# Nanobody replacements against UPF0102 protein Kole_1919

The target was UPF0102 protein Kole_1919, from Thermotogota.

Target sequence: MDDMSLKKGKEFEERASKFLKKQGYKILARNVRYSFGELDIVARKGKTLVFVEVKGGNPDFPPRMRVDRAKLRRLELAAYKYIKDFSPKFEESRLDVIEVLSNGEINHLKGVGRW

Starting nanobody, numbered sequentially along the chain: QVQLVESGGGSAQPGGSLRLSCAVSGSKSSFVALGWFRQAPGKQRELVARIWARDGDTNYADSVKGRFTISRDNGWNTVYLQSNSLKPEDSAVYYCNVMVPGGSLFNLRHYWGQGTQVTVSS

All structures and effects on binding were computed rather than measured, and may be mistaken.

## 1. V32M and R50I

In the binder, V32 of CDR1 rested on Y80 of a target helix, while R50 of CDR2 grazed target I83 and S87. The V32M, R50I mutant scored below the starting design, which remained the baseline. M32 reached target I83 as well as Y80, but binder M99 lost I83, and I50 found no lasting partner. Methionine may simply have displaced a neighbour, though the arginine's removal could also be responsible.

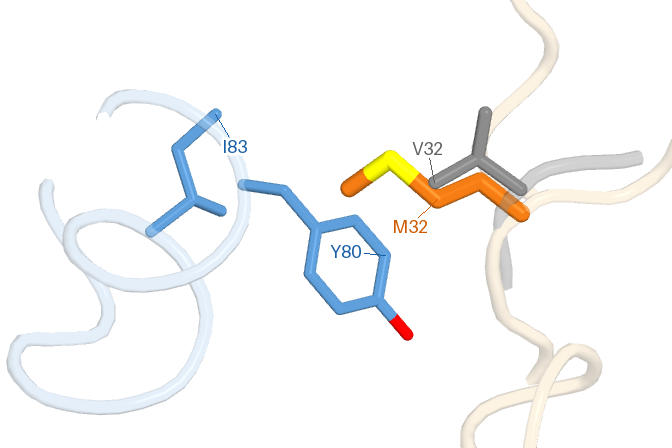
V32M beside target Y80 and I83, with the old side chain gray, the new one orange and target residues blue. Only one of the repeated predictions is pictured each time, with dashes for its possible hydrogen bonds; the text counts only contacts that most of the models share.

## 2. R109N

R109N replaced a CDR3 arginine that formed a salt bridge with E92 on a target strand. This mutant scored far below the baseline. The asparagine only brushed target E91 and E92, suggesting that the position needed arginine's reach and positive charge.

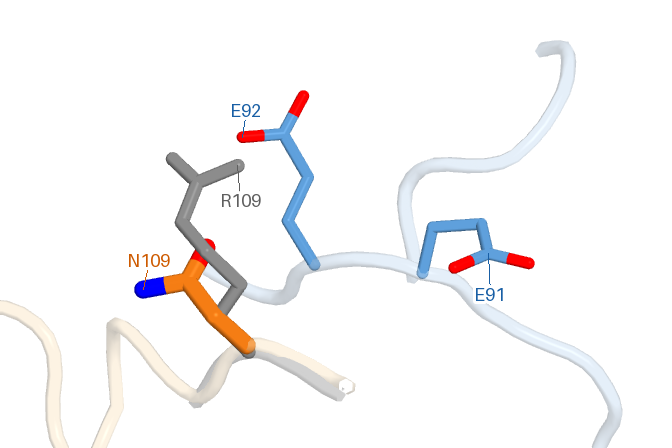
R109N with target E91 and E92.

## 3. V32Y and W52E

Binder V32 and W52 both lay against target Y80, and the CDR2 tryptophan also covered target I83 and K84. Together, V32Y and W52E scored far below the baseline. The complex could not be modelled reliably, so there were no new contacts to interpret. Exchanging a broad aromatic surface for a carboxylate was plausibly costly, but the tyrosine may also have crowded the site.

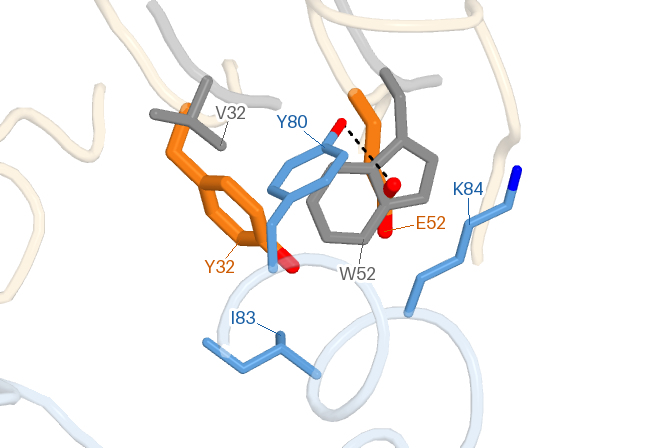
W52E and V32Y with target Y80, I83 and K84.

## 4. N59Q and G102Q

N59Q and G102Q altered two peripheral binder residues: N59 in CDR2 skimmed target K84, and G102 in CDR3 skimmed target W115. The pair scored above the baseline and was carried forward. Q59 hydrogen-bonded to target S87, while Q102 made no persistent contact. Glutamine's extra reach at 59 may have helped, but neither replacement was tested alone.

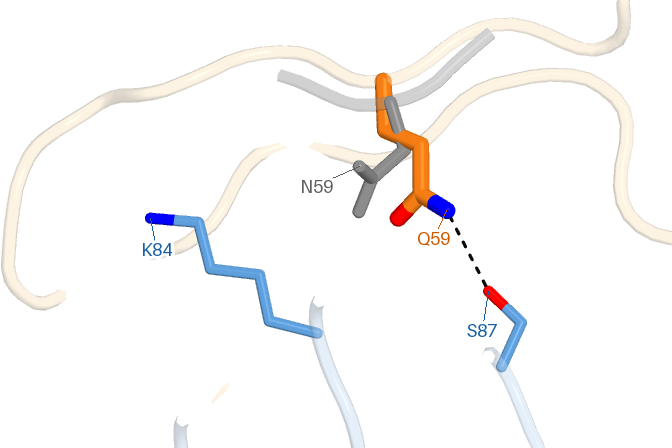
N59Q with target K84 and S87.

## 5. A53V

A53V enlarged a CDR2 residue that had no stable contact with the target. The mutant scored about level with the baseline and was not kept. Valine likewise stayed clear of the target, which probably explains the indifference.

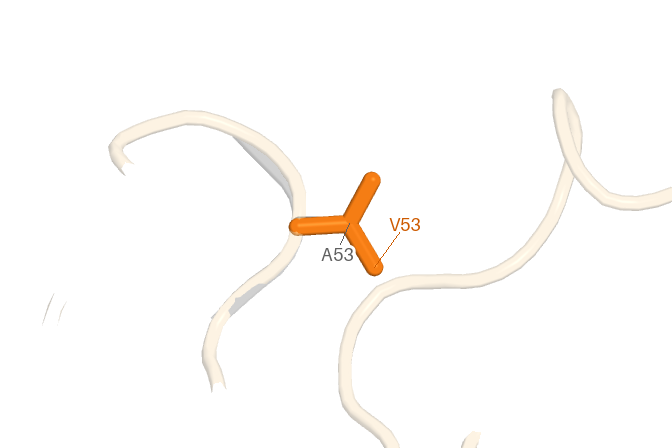
A53V, with no target residue near enough to be drawn.

## 6. N107Y and H110D

In CDR3, N107 hydrogen-bonded to the target S93 backbone and leaned on target R114, while H110 packed against target F90 and E91 and paired with the E91 backbone. With N107Y and H110D, the design scored below the baseline. Y107 contacted target R94, G111 and R114 and bonded to the backbone of L95, G111 and V112. D110 kept only the backbone pairing, and binder Q44, Q59 and W112 lost hydrogen bonds. Poorer packing and an acid beside target E91 may have outweighed anything the tyrosine offered.

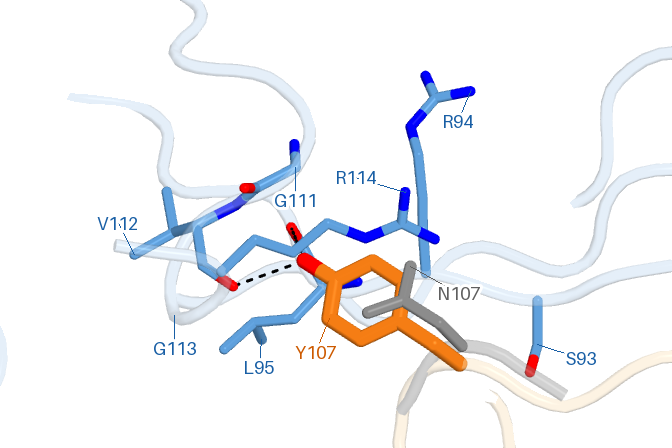
N107Y among target S93, R94, L95 and G111 through R114.

## 7. V32F and H110N

V32F and H110N changed the valine on target Y80 and the histidine on target F90 and E91. The result scored below the baseline. F32 added target I83, again as binder M99 lost it. N110 bonded to the backbone of target F90 but no longer packed against that residue. A polar bond may have been a poor substitute for covering the ring, although the replacements cannot be separated.

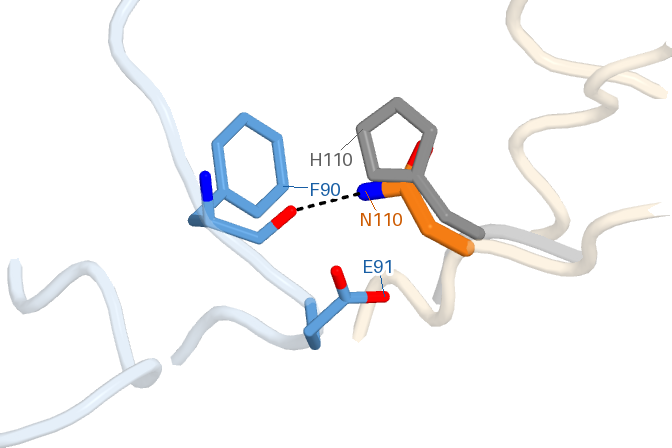
H110N with target F90 and E91.

## 8. R54S and R109N

R54S and R109N removed two binder arginines, one lying on target Y80 and the other paired with target E92. The mutant scored far below the baseline. S54 hydrogen-bonded to target Y80, while N109 hardly reached E91 and E92. Since R109N alone had caused a large drop, the missing salt bridge was the likeliest cause.

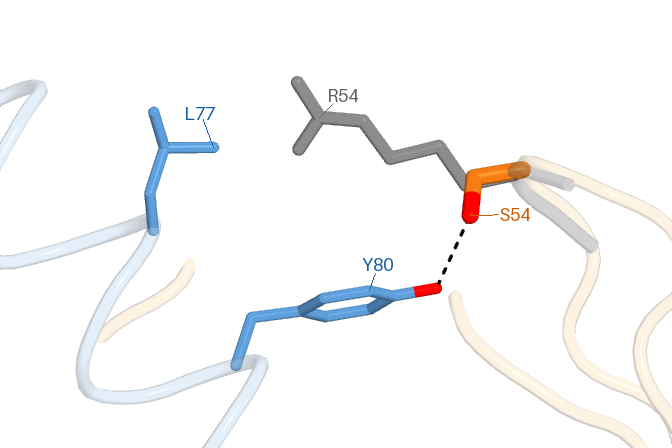
R54S with target L77 and Y80.

## 9. R54S and D57S

In CDR2, R54 touched target Y80, and D57 lay against target K84 in a salt bridge. Combining R54S with D57S gave a design that scored below the baseline. S54 had no consistent contact this time, and S57 held target K84 by just a hydrogen bond. The short, neutral serines probably gave up useful packing and charge pairing, in unknown proportions.

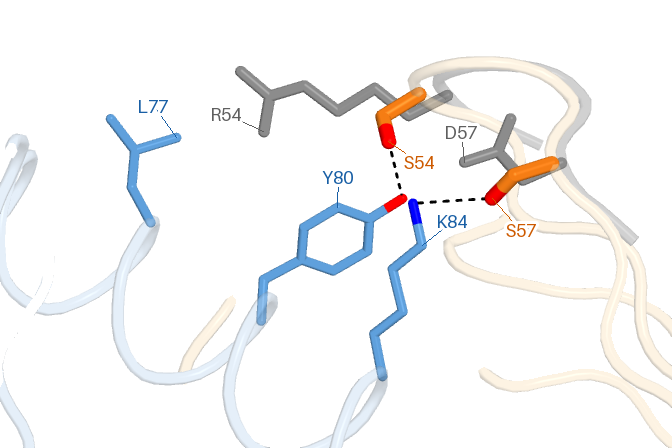
R54S and D57S with target L77, Y80 and K84.

## 10. H110Y

H110Y put a larger ring where the binder's histidine met target F90 and E91. It scored below the baseline. Tyrosine preserved both the packing and the backbone hydrogen bond, so the contacts did not explain the loss.

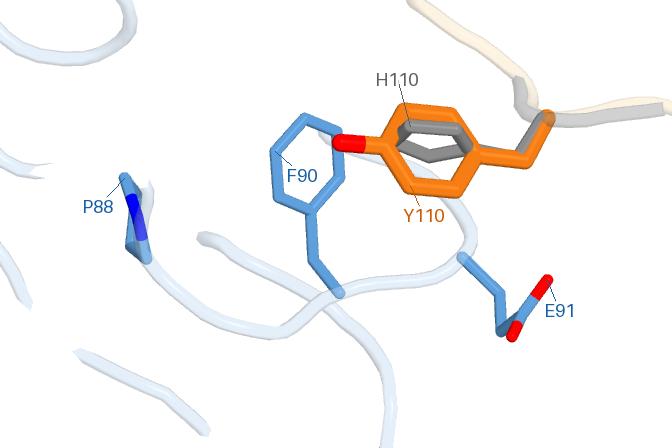
H110Y with target P88, F90 and E91.

## 11. R109Y and H110W

R109Y and H110W changed adjacent CDR3 residues, the first paired with target E92 and the second resting on F90 and E91. This combination scored far below the baseline. Y109 still lay against target E92 but without a salt bridge, while W110 kept the packing and added a bond to the target F90 backbone. That fitted a need for charge at 109, though tryptophan's bulk may have contributed.

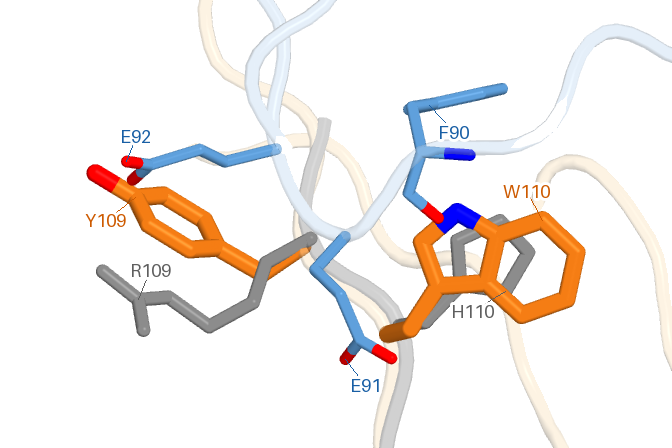
H110W and R109Y with target F90, E91 and E92.

## 12. Q59N and H110L

Q59N reverted the glutamine that bonded to target S87, and H110L replaced the histidine on target F90 and E91. The mutant scored above the baseline and took its place, with G102Q still present. N59 gave up the S87 bond, L110 retained the histidine's contacts, and framework W112 gained packing on target E91. Leucine's nonpolar side chain may have suited target F90 better, although its effect was not isolated. The bond to S87 appeared dispensable.

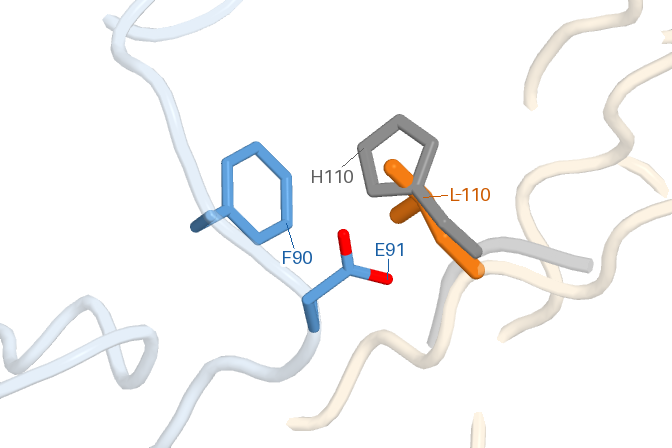
H110L with target F90 and E91.

## 13. M99F and L110Y

Binder M99 and L110 now both touched target F90. Making them aromatic, with M99F and L110Y, produced a mutant that scored far below the baseline. No trustworthy binding arrangement emerged. Two added rings around one phenylalanine might have been too crowded, but that remained conjecture.

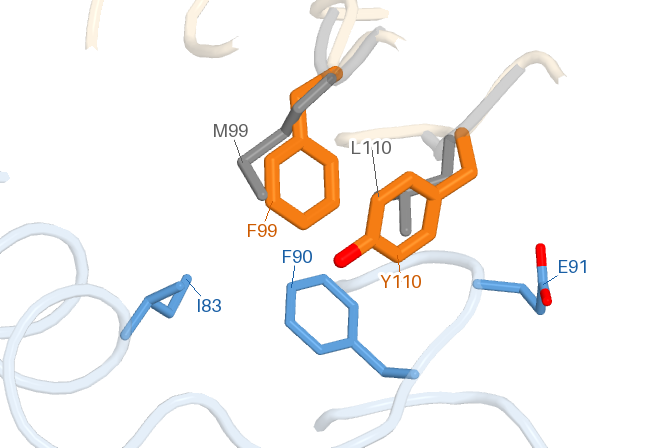
L110Y and M99F with target I83, F90 and E91.

## 14. D55R and S104G

D55R reversed a CDR2 charge paired with target K84, and S104G trimmed a CDR3 serine that grazed target E76. The pair scored below the baseline. R55 had no regular partner, and binder D57 stopped packing on K84. G104 lay loosely by target G113 through W115, while binder L105 traded target E76 for L72 and G113. Either the broken salt bridge or the rearranged loop could account for the decline.

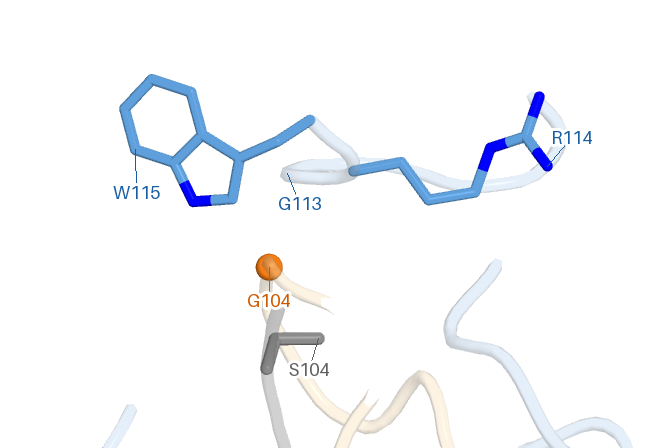
S104G near target G113, R114 and W115, with the old binder laid onto the new pose.

## 15. N59K and L110Y

N59K and L110Y replaced the asparagine that brushed target K84 and the leucine on target F90 and E91. Against the baseline, this mutant scored far below. K59 bonded to target S87 and the D85 backbone, and Y110 kept the leucine's contacts. Nothing in those contacts explained the drop, though the earlier H110Y result cast suspicion on the tyrosine.

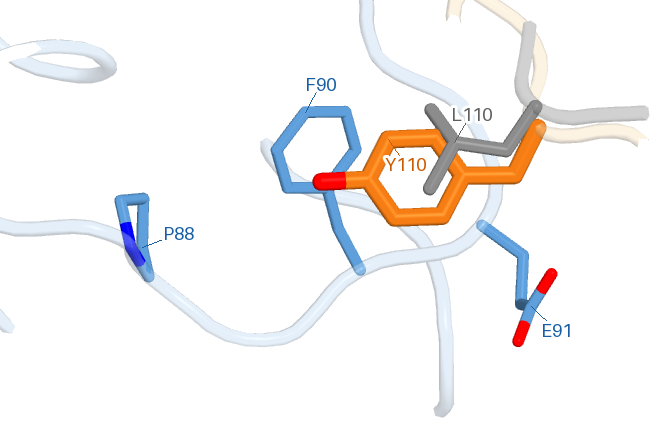
L110Y with target P88, F90 and E91.

## 16. N107D

N107D introduced a charge where the CDR3 asparagine lay against target R114 and hydrogen-bonded to it. The mutant scored above the baseline and was adopted. D107 kept the packing and formed a salt bridge with R114. Nearby, binder S104, L105 and F106 gained packing on target E76, Y80 and F51, respectively. Aspartate probably supplied a complementary charge with almost no change of shape, perhaps settling the loop too.

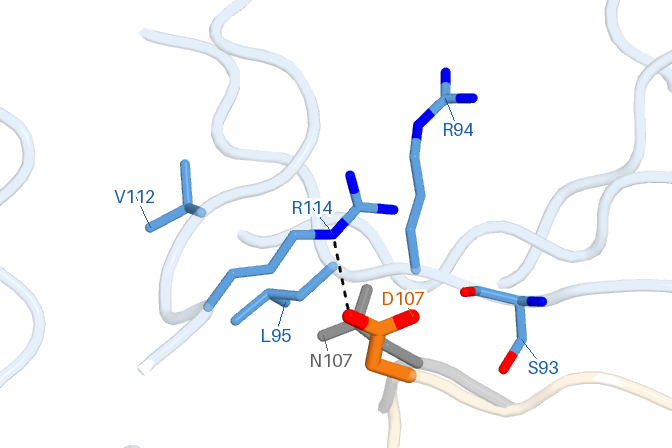
N107D with target S93, R94, L95, V112 and R114.

## 17. V32W

V32W greatly enlarged the CDR1 residue resting on target Y80. It scored below the baseline. W32 touched target E76 and Y80, but binder S104 and L105 lost contacts with those same residues. The indole seemed to compete with CDR3, much as methionine and phenylalanine here may have competed with binder M99.

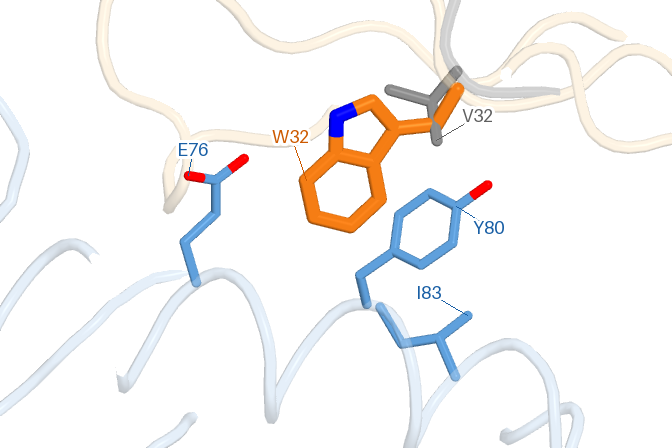
V32W with target E76, Y80 and I83.

## 18. L110Y

L110Y alone replaced the leucine lying against target F90 and E91. The design scored far below the baseline. Y110 retained that packing and the backbone bond, but binder R54 and L105 came off target Y80, and binder S104 came off target E76. The local contacts gave no explanation; the larger ring may have shifted how the whole nanobody sat.

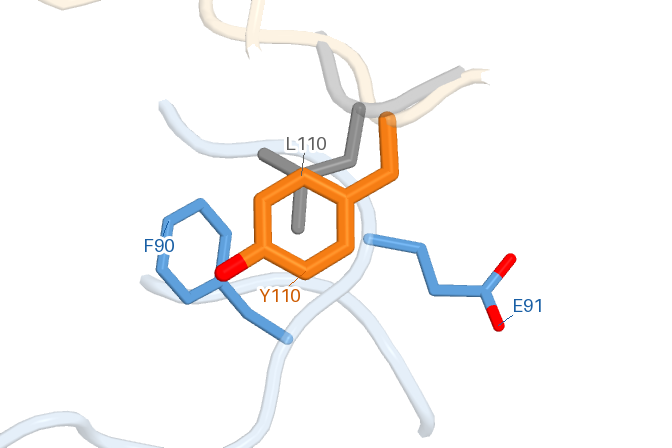
L110Y with target F90 and E91.

## What this target wants from a binder

The best design was mutant 16, which carried G102Q, N107D and H110L. It scored far above the start, and its interface was predicted with confidence.

Final sequence: QVQLVESGGGSAQPGGSLRLSCAVSGSKSSFVALGWFRQAPGKQRELVARIWARDGDTNYADSVKGRFTISRDNGWNTVYLQSNSLKPEDSAVYYCNVMVPQGSLFDLRLYWGQGTQVTVSS

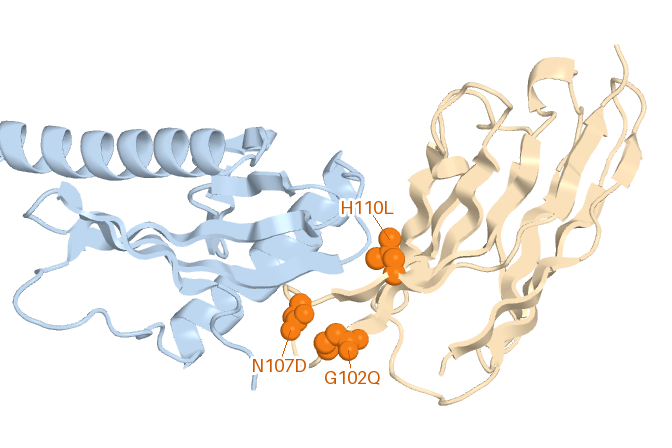
The final complex, with the target pale blue, the binder pale orange and side chains that differ from the start as orange spheres.

The predictions favored a CDR3 running along target E91 to R94, held by backbone hydrogen bonds from binder F106, L108 and L110. F106 also nestled among target F51, L72, L75 and L95, though it was never varied. Along this stretch, the preferred binder side chains were an aspartate at 107 for target R114, an arginine at 109 for target E92, and a leucine at 110 against target F90.

On the target helix, the models favored keeping the binder's small V32 on Y80, its aromatic W52 across Y80, I83 and K84, and its acidic D55 and D57 around K84. The evidence for these CDR2 residues came only from paired replacements, and binder Q102 had no demonstrated role of its own.

The predictions argued most strongly against removing the binder's charge at 109 or placing tyrosine at 110, and they also disfavored bulk at 32. Extra contacts alone were a poor guide: the modelled interface preferred matched charges and side chains that left their neighbours in place.